Nanobody design against the Actinomycetota UPF0102 protein LBMAG06_06950

Target sequence: MTAHERAVVRMARARWAEDLVASTYQRDGYEIIARNWHCREGELDIVAVLQEARVKTIVVVEVRARASNYFGSALESVTPAKQKKLRSAAKKFLAKQSINYSAVRFDVASVMGVKIEIVRDAF

Starting nanobody, numbered sequentially along the chain: QVQLVESGGGLVQAEGSLRLSCLVSGDTFGISSVGWYRQAPGKQREFVARINVFGSTKYADSVRGRFTISKDNSKKTLYLQMGSLQPEDTAVYYCRLLYRRAYWGQGTQVTVSS

Predicted complex (target, then binder):
Amino acid sequence: MTAHERAVVRMARARWAEDLVASTYQRDGYEIIARNWHCREGELDIVAVLQEARVKTIVVVEVRARASNYFGSALESVTPAKQKKLRSAAKKFLAKQSINYSAVRFDVASVMGVKIEIVRDAF
Amino acid sequence: QVQLVESGGGLVQAEGSLRLSCLVSGDTFGISSVGWYRQAPGKQREFVARINVFGSTKYADSVRGRFTISKDNSKKTLYLQMGSLQPEDTAVYYCRLLYRRAYWGQGTQVTVSS
């Protein structure tokens, strides 16, 4: 397998992992409002909304691959520097959306094969 | 079948203090993010404070420095110590447990008189 072919396979697996995570959130009642949103401050893999009673929560989901089975390992892979970039990108995203919301939440999802671990409200 | 029961609300004078409690049934307390929201008449329910599974806290700007959130995993109880209360803090306070989706208590009324 060439370097190019290896890169294509990695991209397909990353896209598949993100699709799996997005589907999991949709089954849990979240609405996906953005994917792979980019700005100068950073990138947002998945942005979802959960409307419960009178609370609208914006949920930013960082998707990671190859985390261990240890609980919380996905969070350990998201460095403080990455957390800062995610907060900045989320702020920029929300400024452009004119969305009325009650809270912003950051989740970290890891995908290993078909298994998903989600640390909700991770940071 | 998660149930959340708030207590500790009541009538208090401005600058006073109250401590809210939320008892959580079921097995998910220790693996959930837990927090407090509030809703004043005619307003949207708003975030107050939360503790995630790692013990990290967050506060709304309007309560930072006046309210303290804490929990006791062995008692499956979430607390909100409210100090320097003002009439604007008058609301129904709701306990929330986040496990996949959010679960809510019935609320407890806090009324701050001037």
């Amino acid at each position: 397998m060439t370097a190019h072919e290896r890169a294509v396979v990695r991209m397909a697996r990353a896209r598949w992992a993100e699709d799996l995570v997005a589907s999991t959130y949709q089954r849990d009642g979240y609405e996906i409002i953005a994917r792979n949103w980019h700005c100068r401050e950073g990138e947002l893999d998945i942005v979802a909304v959960l409307q419960e009673a009178r609370v609208k929560t914006i949920v930013v989901v960082e998707v990671r691959a190859r985390a261990s089975n240890y609980f919380g390992s996905a969070l350990e892979s998201v460095t403080p520097a990455k957390q800062k970039k995610l907060r900045s990108a989320a702020k920029k995203f929300l400024a452009k959306q004119s969305i009325n919301y009650s809270a912003v939440r950051f989740d970290v999802a890891s995908v290993m094969g078909v298994k998903i671990e989600i640390v909700r409200d991770a940071f | 079948q998660v149930q959340l029961v708030e207590s500790g609300g009541g009538l208090v004078q401005a600058e006073g203090s109250l401590r809210l409690s939320c008892l959580v049934s079921g097995d998910t307390f220790g693996i959930s993010s837990v927090g407090w929201y509030r809703q004043a008449p005619g307003k949207q329910r708003e975030f107050v404070a939360r503790i995630n599974v790692f013990g990290s806290t967050k506060y709304a700007d309007s309560v930072r420095g006046r309210f303290t959130i804490s929990k006791d995993n062995s008692k499956k109880t979430l607390y909100l110590q409210m100090g320097s209360l003002q009439p604007e803090d008058t609301a129904v306070y709701y306990c929330r447990l986040l496990y996949r989706r959010a679960y809510w208590g019935q609320g407890t009324q806090v009324t701050v008189s001037s």

All structures and binding effects here were computed rather than measured, and they may be mistaken.

The first design tried S33->T + R101->E, and predicted binding fell sharply. In the starting binder, S33 in CDR1 hydrogen-bonded to target D121, and R101 in CDR3 formed a salt bridge with target E52. The variant had no reliable pose. Glutamate could have repelled E52, but the two changes could not be separated.

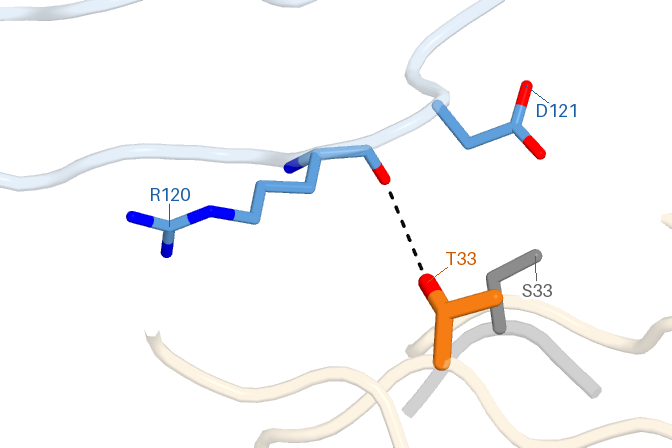
S33->T near target R120 and D121, with the old side chain gray, the new one orange and target residues blue. Here and below, any dashes link polar atoms that lie close in one sampled model; some don't hold up in repeat predictions, and the text doesn't count them.

Carrying R50->N + L98->I + R101->K, the binder was predicted to bind far more weakly than the incumbent, still the starting design. No dependable pose emerged. Asparagine gave up the salt bridge from R50 in CDR2 to target D121, a plausible cost. The milder swaps may also have mattered, since L98 in CDR3 had rested against target R105 and R120, and R101 had paired with target E52.

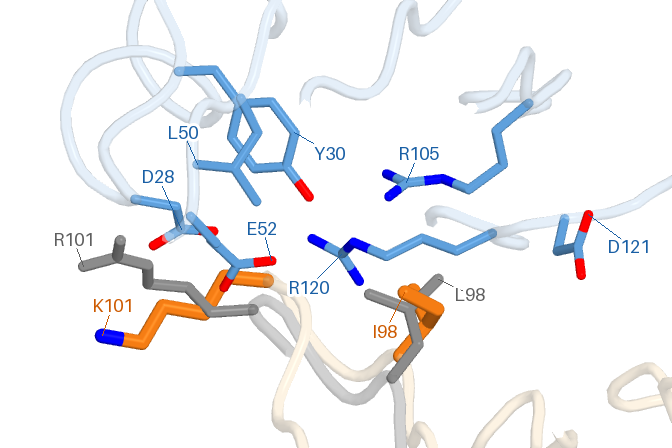
L98->I and R101->K among target L50, E52, R105 and R120.

With F54->V + K58->R + L98->E, the binder likely ranked far below the incumbent, and its placement was uncertain. In CDR2, F54 had covered target F71, L75 and V119, while K58 hydrogen-bonded to the backbone of target F123. Valine offered less hydrophobic surface, and glutamate at 98 put an acid near target D121. Any of the changes could have been responsible.

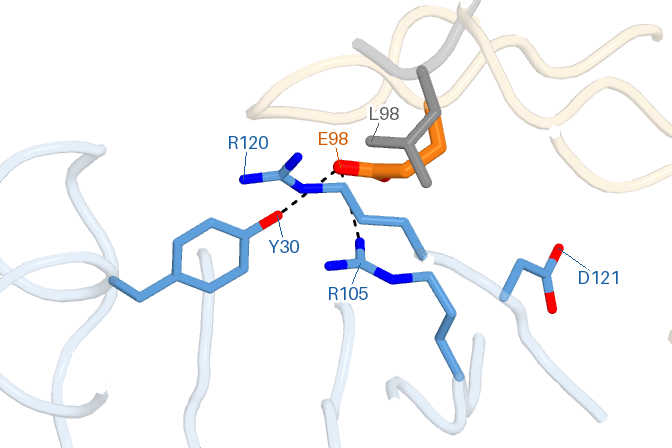
L98->E beside target R105, R120 and D121.

When R100->K was tried in CDR3, modelled binding held steady. Lysine still lay against target R120, although the backbone hydrogen bond to target Y30 was absent. Either long, basic side chain appeared to serve, and the incumbent stayed.

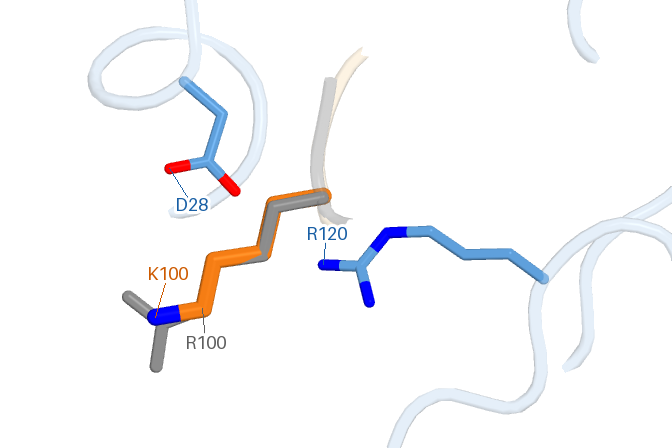
R100->K beside target D28 and R120.

Carrying N52->Y + R101->K, the binder formed a far weaker predicted interaction, with no trustworthy pose. N52 in CDR2 had hydrogen-bonded to the backbone of target D121 and A122, a job that suits a compact amide better than a bulky ring. The accompanying lysine could not be ruled out as a cause.

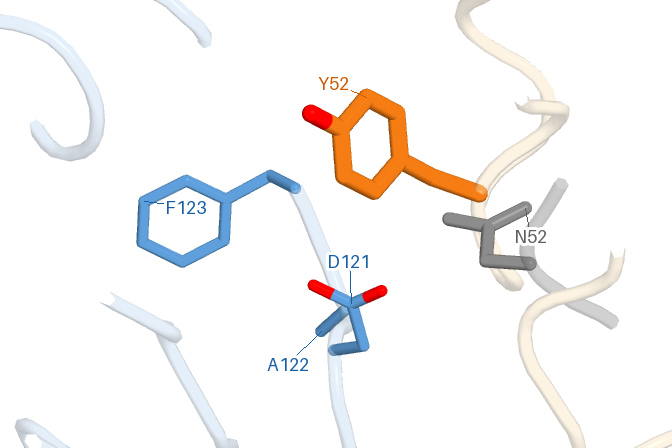
N52->Y next to target D121, A122 and F123.

With S33->P, the binder likely ranked alongside the incumbent. Proline lost the hydrogen bond to target D121 but still nestled against it, suggesting that the serine hydroxyl was dispensable. The incumbent was unchanged.

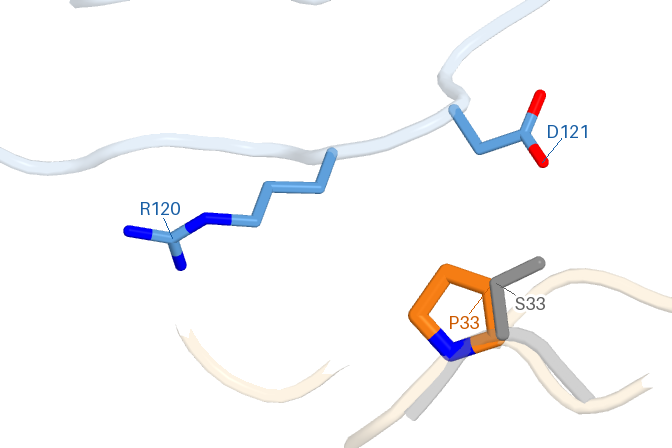
S33->P next to target R120 and D121.

The next design tried N52->F + F54->N + L98->Q, and computed binding dropped steeply. No pose was convincing. The changes removed the amide that bonded to the target backbone and made two hydrophobic contact residues polar. Each was a plausible loss, but none was isolated.

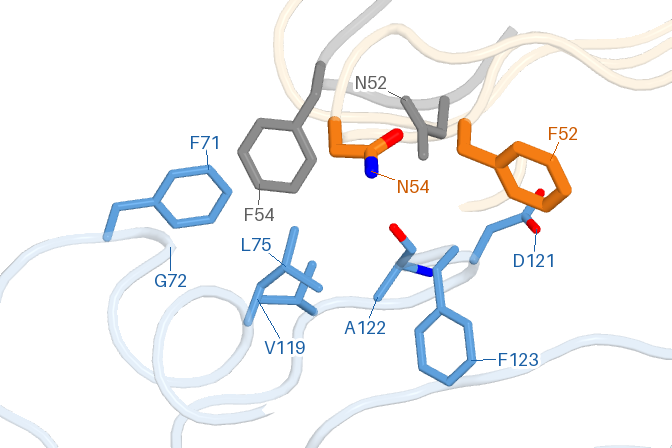
N52->F and F54->N, laid onto the earlier design's pose, near target F71, L75, V119 and D121.

Carrying A102->G in CDR3, the binder was predicted to bind more strongly, and it became the incumbent. Glycine kept the backbone hydrogen bond to target E52 while its neighbors rearranged. Binder R96 moved its salt bridge from target D121 to E52, nearing the like-charged target R105. Binder R101 lost its bridge to E52, and framework W104 came to rest on that glutamate. Removing the methyl may have let the loop settle differently, though this mixed exchange did not clearly explain the gain.

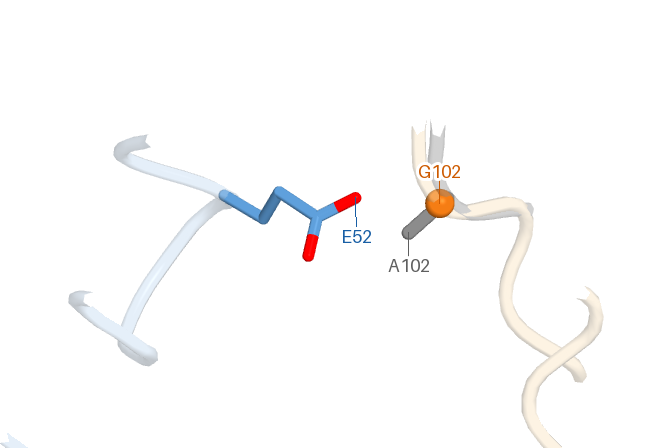
A102->G beside target E52.

With Y99->R + R100->K + G102->S, the binder likely ranked above the incumbent, and all three changes were carried forward. Y99 had made no lasting contact, whereas R99 formed a backbone hydrogen bond to target R120. K100 kept the arginine's contacts with target D28, Y30 and R120. Serine added a side-chain hydrogen bond to target E52, as suits a hydroxyl facing a carboxylate. Framework R45 regained a backbone bond to the target's S102, while binder R96 and W104 left E52. The new hydrogen bonds may have helped, but no single change could be credited.

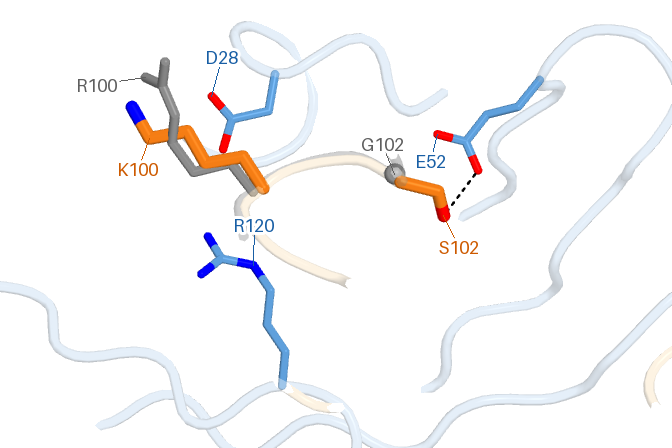
R100->K and G102->S with target D28, E52 and R120.

When F54->L + K100->Y was tried, predicted binding fell heavily. Leucine touched target F71 and L75 where phenylalanine had touched L75 and V119. Tyrosine kept target D28 and Y30 but lost R120, and it removed a positive charge beside the acidic D28. In the framework, Y37 left target V55 and R45 lost its bond to the target's S102, suggesting that the disturbance spread beyond the changed sites.

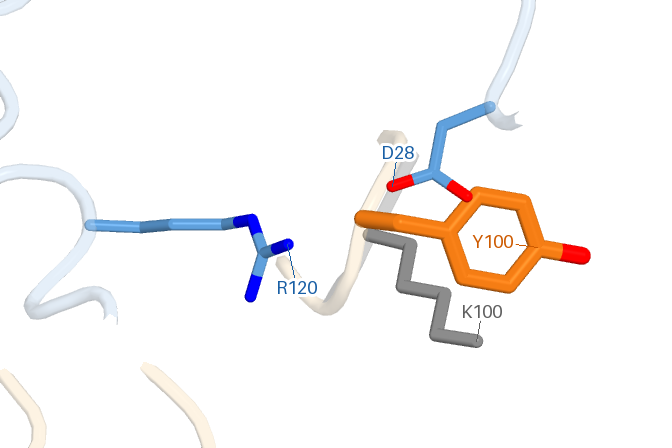
K100->Y beside target D28 and R120.

Carrying R50->V alone, the binder formed a far weaker modelled interaction and had no reliable pose. Arginine had both packed against target D121 and paired with its charge. A short, neutral valine could not supply that salt bridge, which pointed to the pair as an anchor.

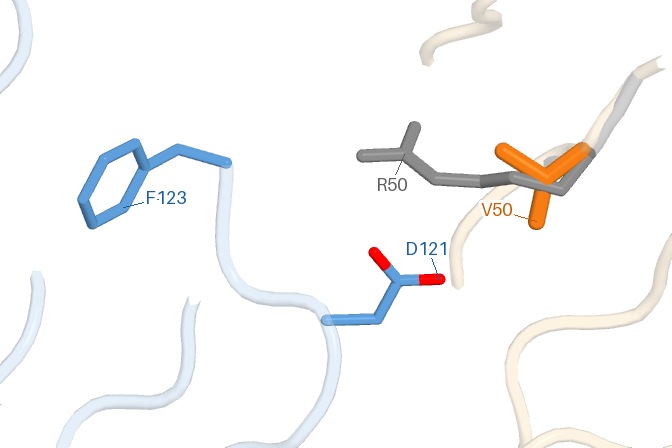
R50->V, laid onto the earlier design's pose, near target D121 and F123.

With S33->P + R101->L, the binder likely ranked above the incumbent and replaced it. Proline again touched target D121 without a hydrogen bond. R101 had by then been lying against target L50, and leucine kept that contact with a fully nonpolar side chain. Binder K100 lost its contact with target R120. Because proline had been neutral earlier, leucine was the likelier source of the gain, although it was not tested alone.

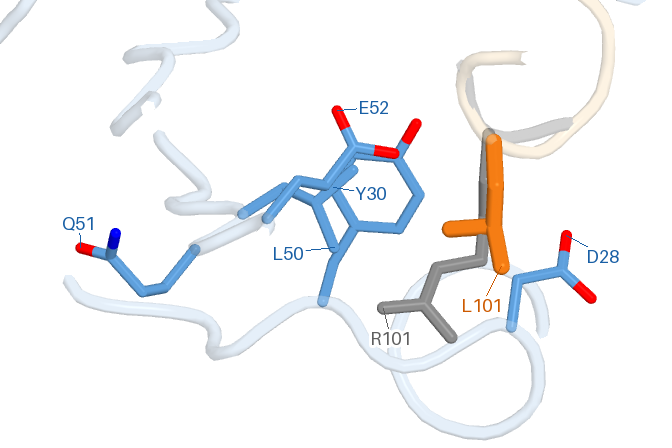
R101->L among target Y30, L50 and E52.

The next design tried R99->Y + S102->F, and computed binding dropped sharply, leaving no credible pose. Binder R99 had made a backbone bond to target R120, and binder S102 had bonded to target E52. Tyrosine at 99 had been tolerated in earlier incumbents, so suspicion fell more on phenylalanine, which lacked the hydroxyl and may have crowded a site previously held by small residues.

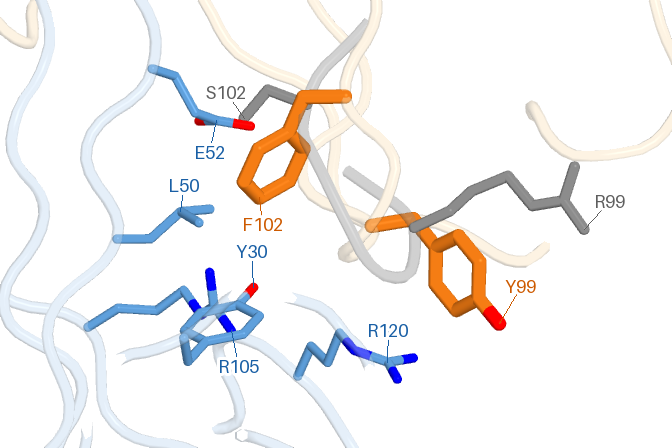
R99->Y and S102->F, laid onto the earlier design's pose, near target E52, R105 and R120.

Carrying K58->F + R99->Q, the binder was predicted to bind far more weakly. Phenylalanine leaned on target F123 instead of hydrogen-bonding to its backbone, while glutamine preserved the backbone bond to target R120. Binder N52 lost its bond to the backbone of target D121. Binder R50 gained one there but approached the like-charged target R87, and L98 also touched D121. The reshuffled polar contacts may have been the cost, though both changes also removed positive charge.

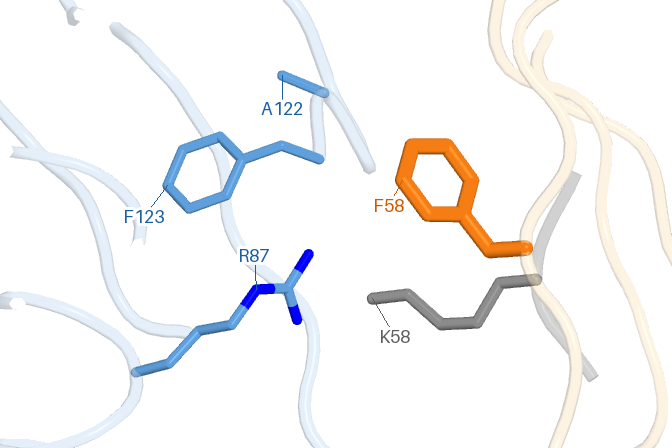
K58->F near target R87, A122 and F123.

With R50->Q, the binder likely ranked far below the incumbent, and it could not be placed with confidence. Glutamine was polar and fairly long, yet it had no charge to pair with target D121. Together with the valine result, this suggested that the site needed arginine's charge, and perhaps its reach.

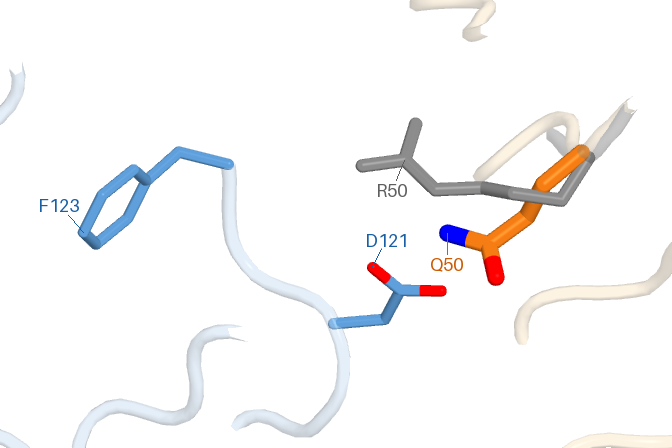
R50->Q, laid onto the earlier design's pose, near target D121 and F123.

When L101->N was tried, modelled binding fell steeply. Asparagine lost the packing on target L50 and only grazed target D28 and E52. Both leucine and arginine had reached L50, so the position appeared to need enough hydrocarbon to cover it.

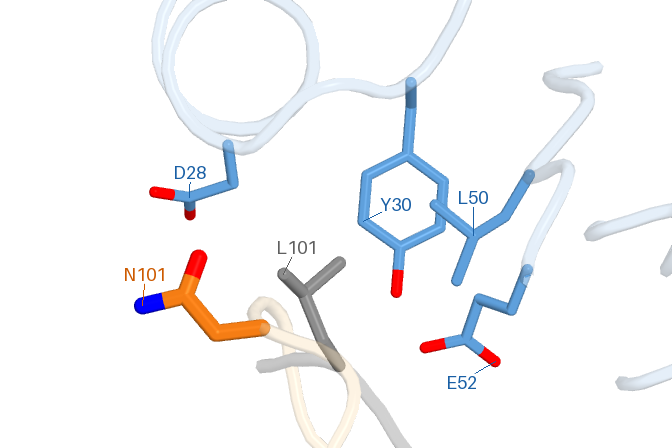
L101->N among target D28, Y30, L50 and E52.

The best design overall carried S33->P + Y99->R + R100->K + R101->L + A102->S. It was predicted to bind far better than the starting nanobody, with a confidently modelled interface.

Final sequence: QVQLVESGGGLVQAEGSLRLSCLVSGDTFGISPVGWYRQAPGKQREFVARINVFGSTKYADSVRGRFTISKDNSKKTLYLQMGSLQPEDTAVYYCRLLRKLSYWGQGTQVTVSS

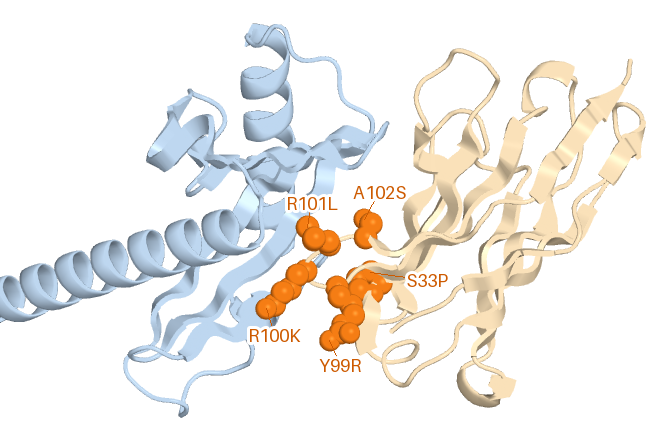
The whole final complex, with the target pale blue, the binder pale orange and side chains that differ from the start as orange spheres.

Overall, the predictions favored a binder that held the target's C-terminal loop through CDR2. The clearest requirement was arginine at binder position 50, paired with target D121. Beside it, the best design kept N52 and K58 to hydrogen-bond with the target backbone from D121 to F123, and F54 to cover target L75 and V119. These three were only ever changed in combination, so the case for each was less direct. Position 33 accepted serine or proline.

In CDR3, the predictions favored leucine at 101 against target L50 and a small residue at 102, with serine able to bond to target E52. L98 packed on target R105 and R120, R99 made a backbone bond to R120, and a long, basic residue at 100 lay by target D28. Framework R45 and W104 completed the interface on target V55. The changes to avoid were neutral replacements for R50 and a short polar residue at 101. On weaker evidence, the predictions also argued against aromatic rings at 52, 58, 100 or 102, smaller residues at 54 and polar ones at 98.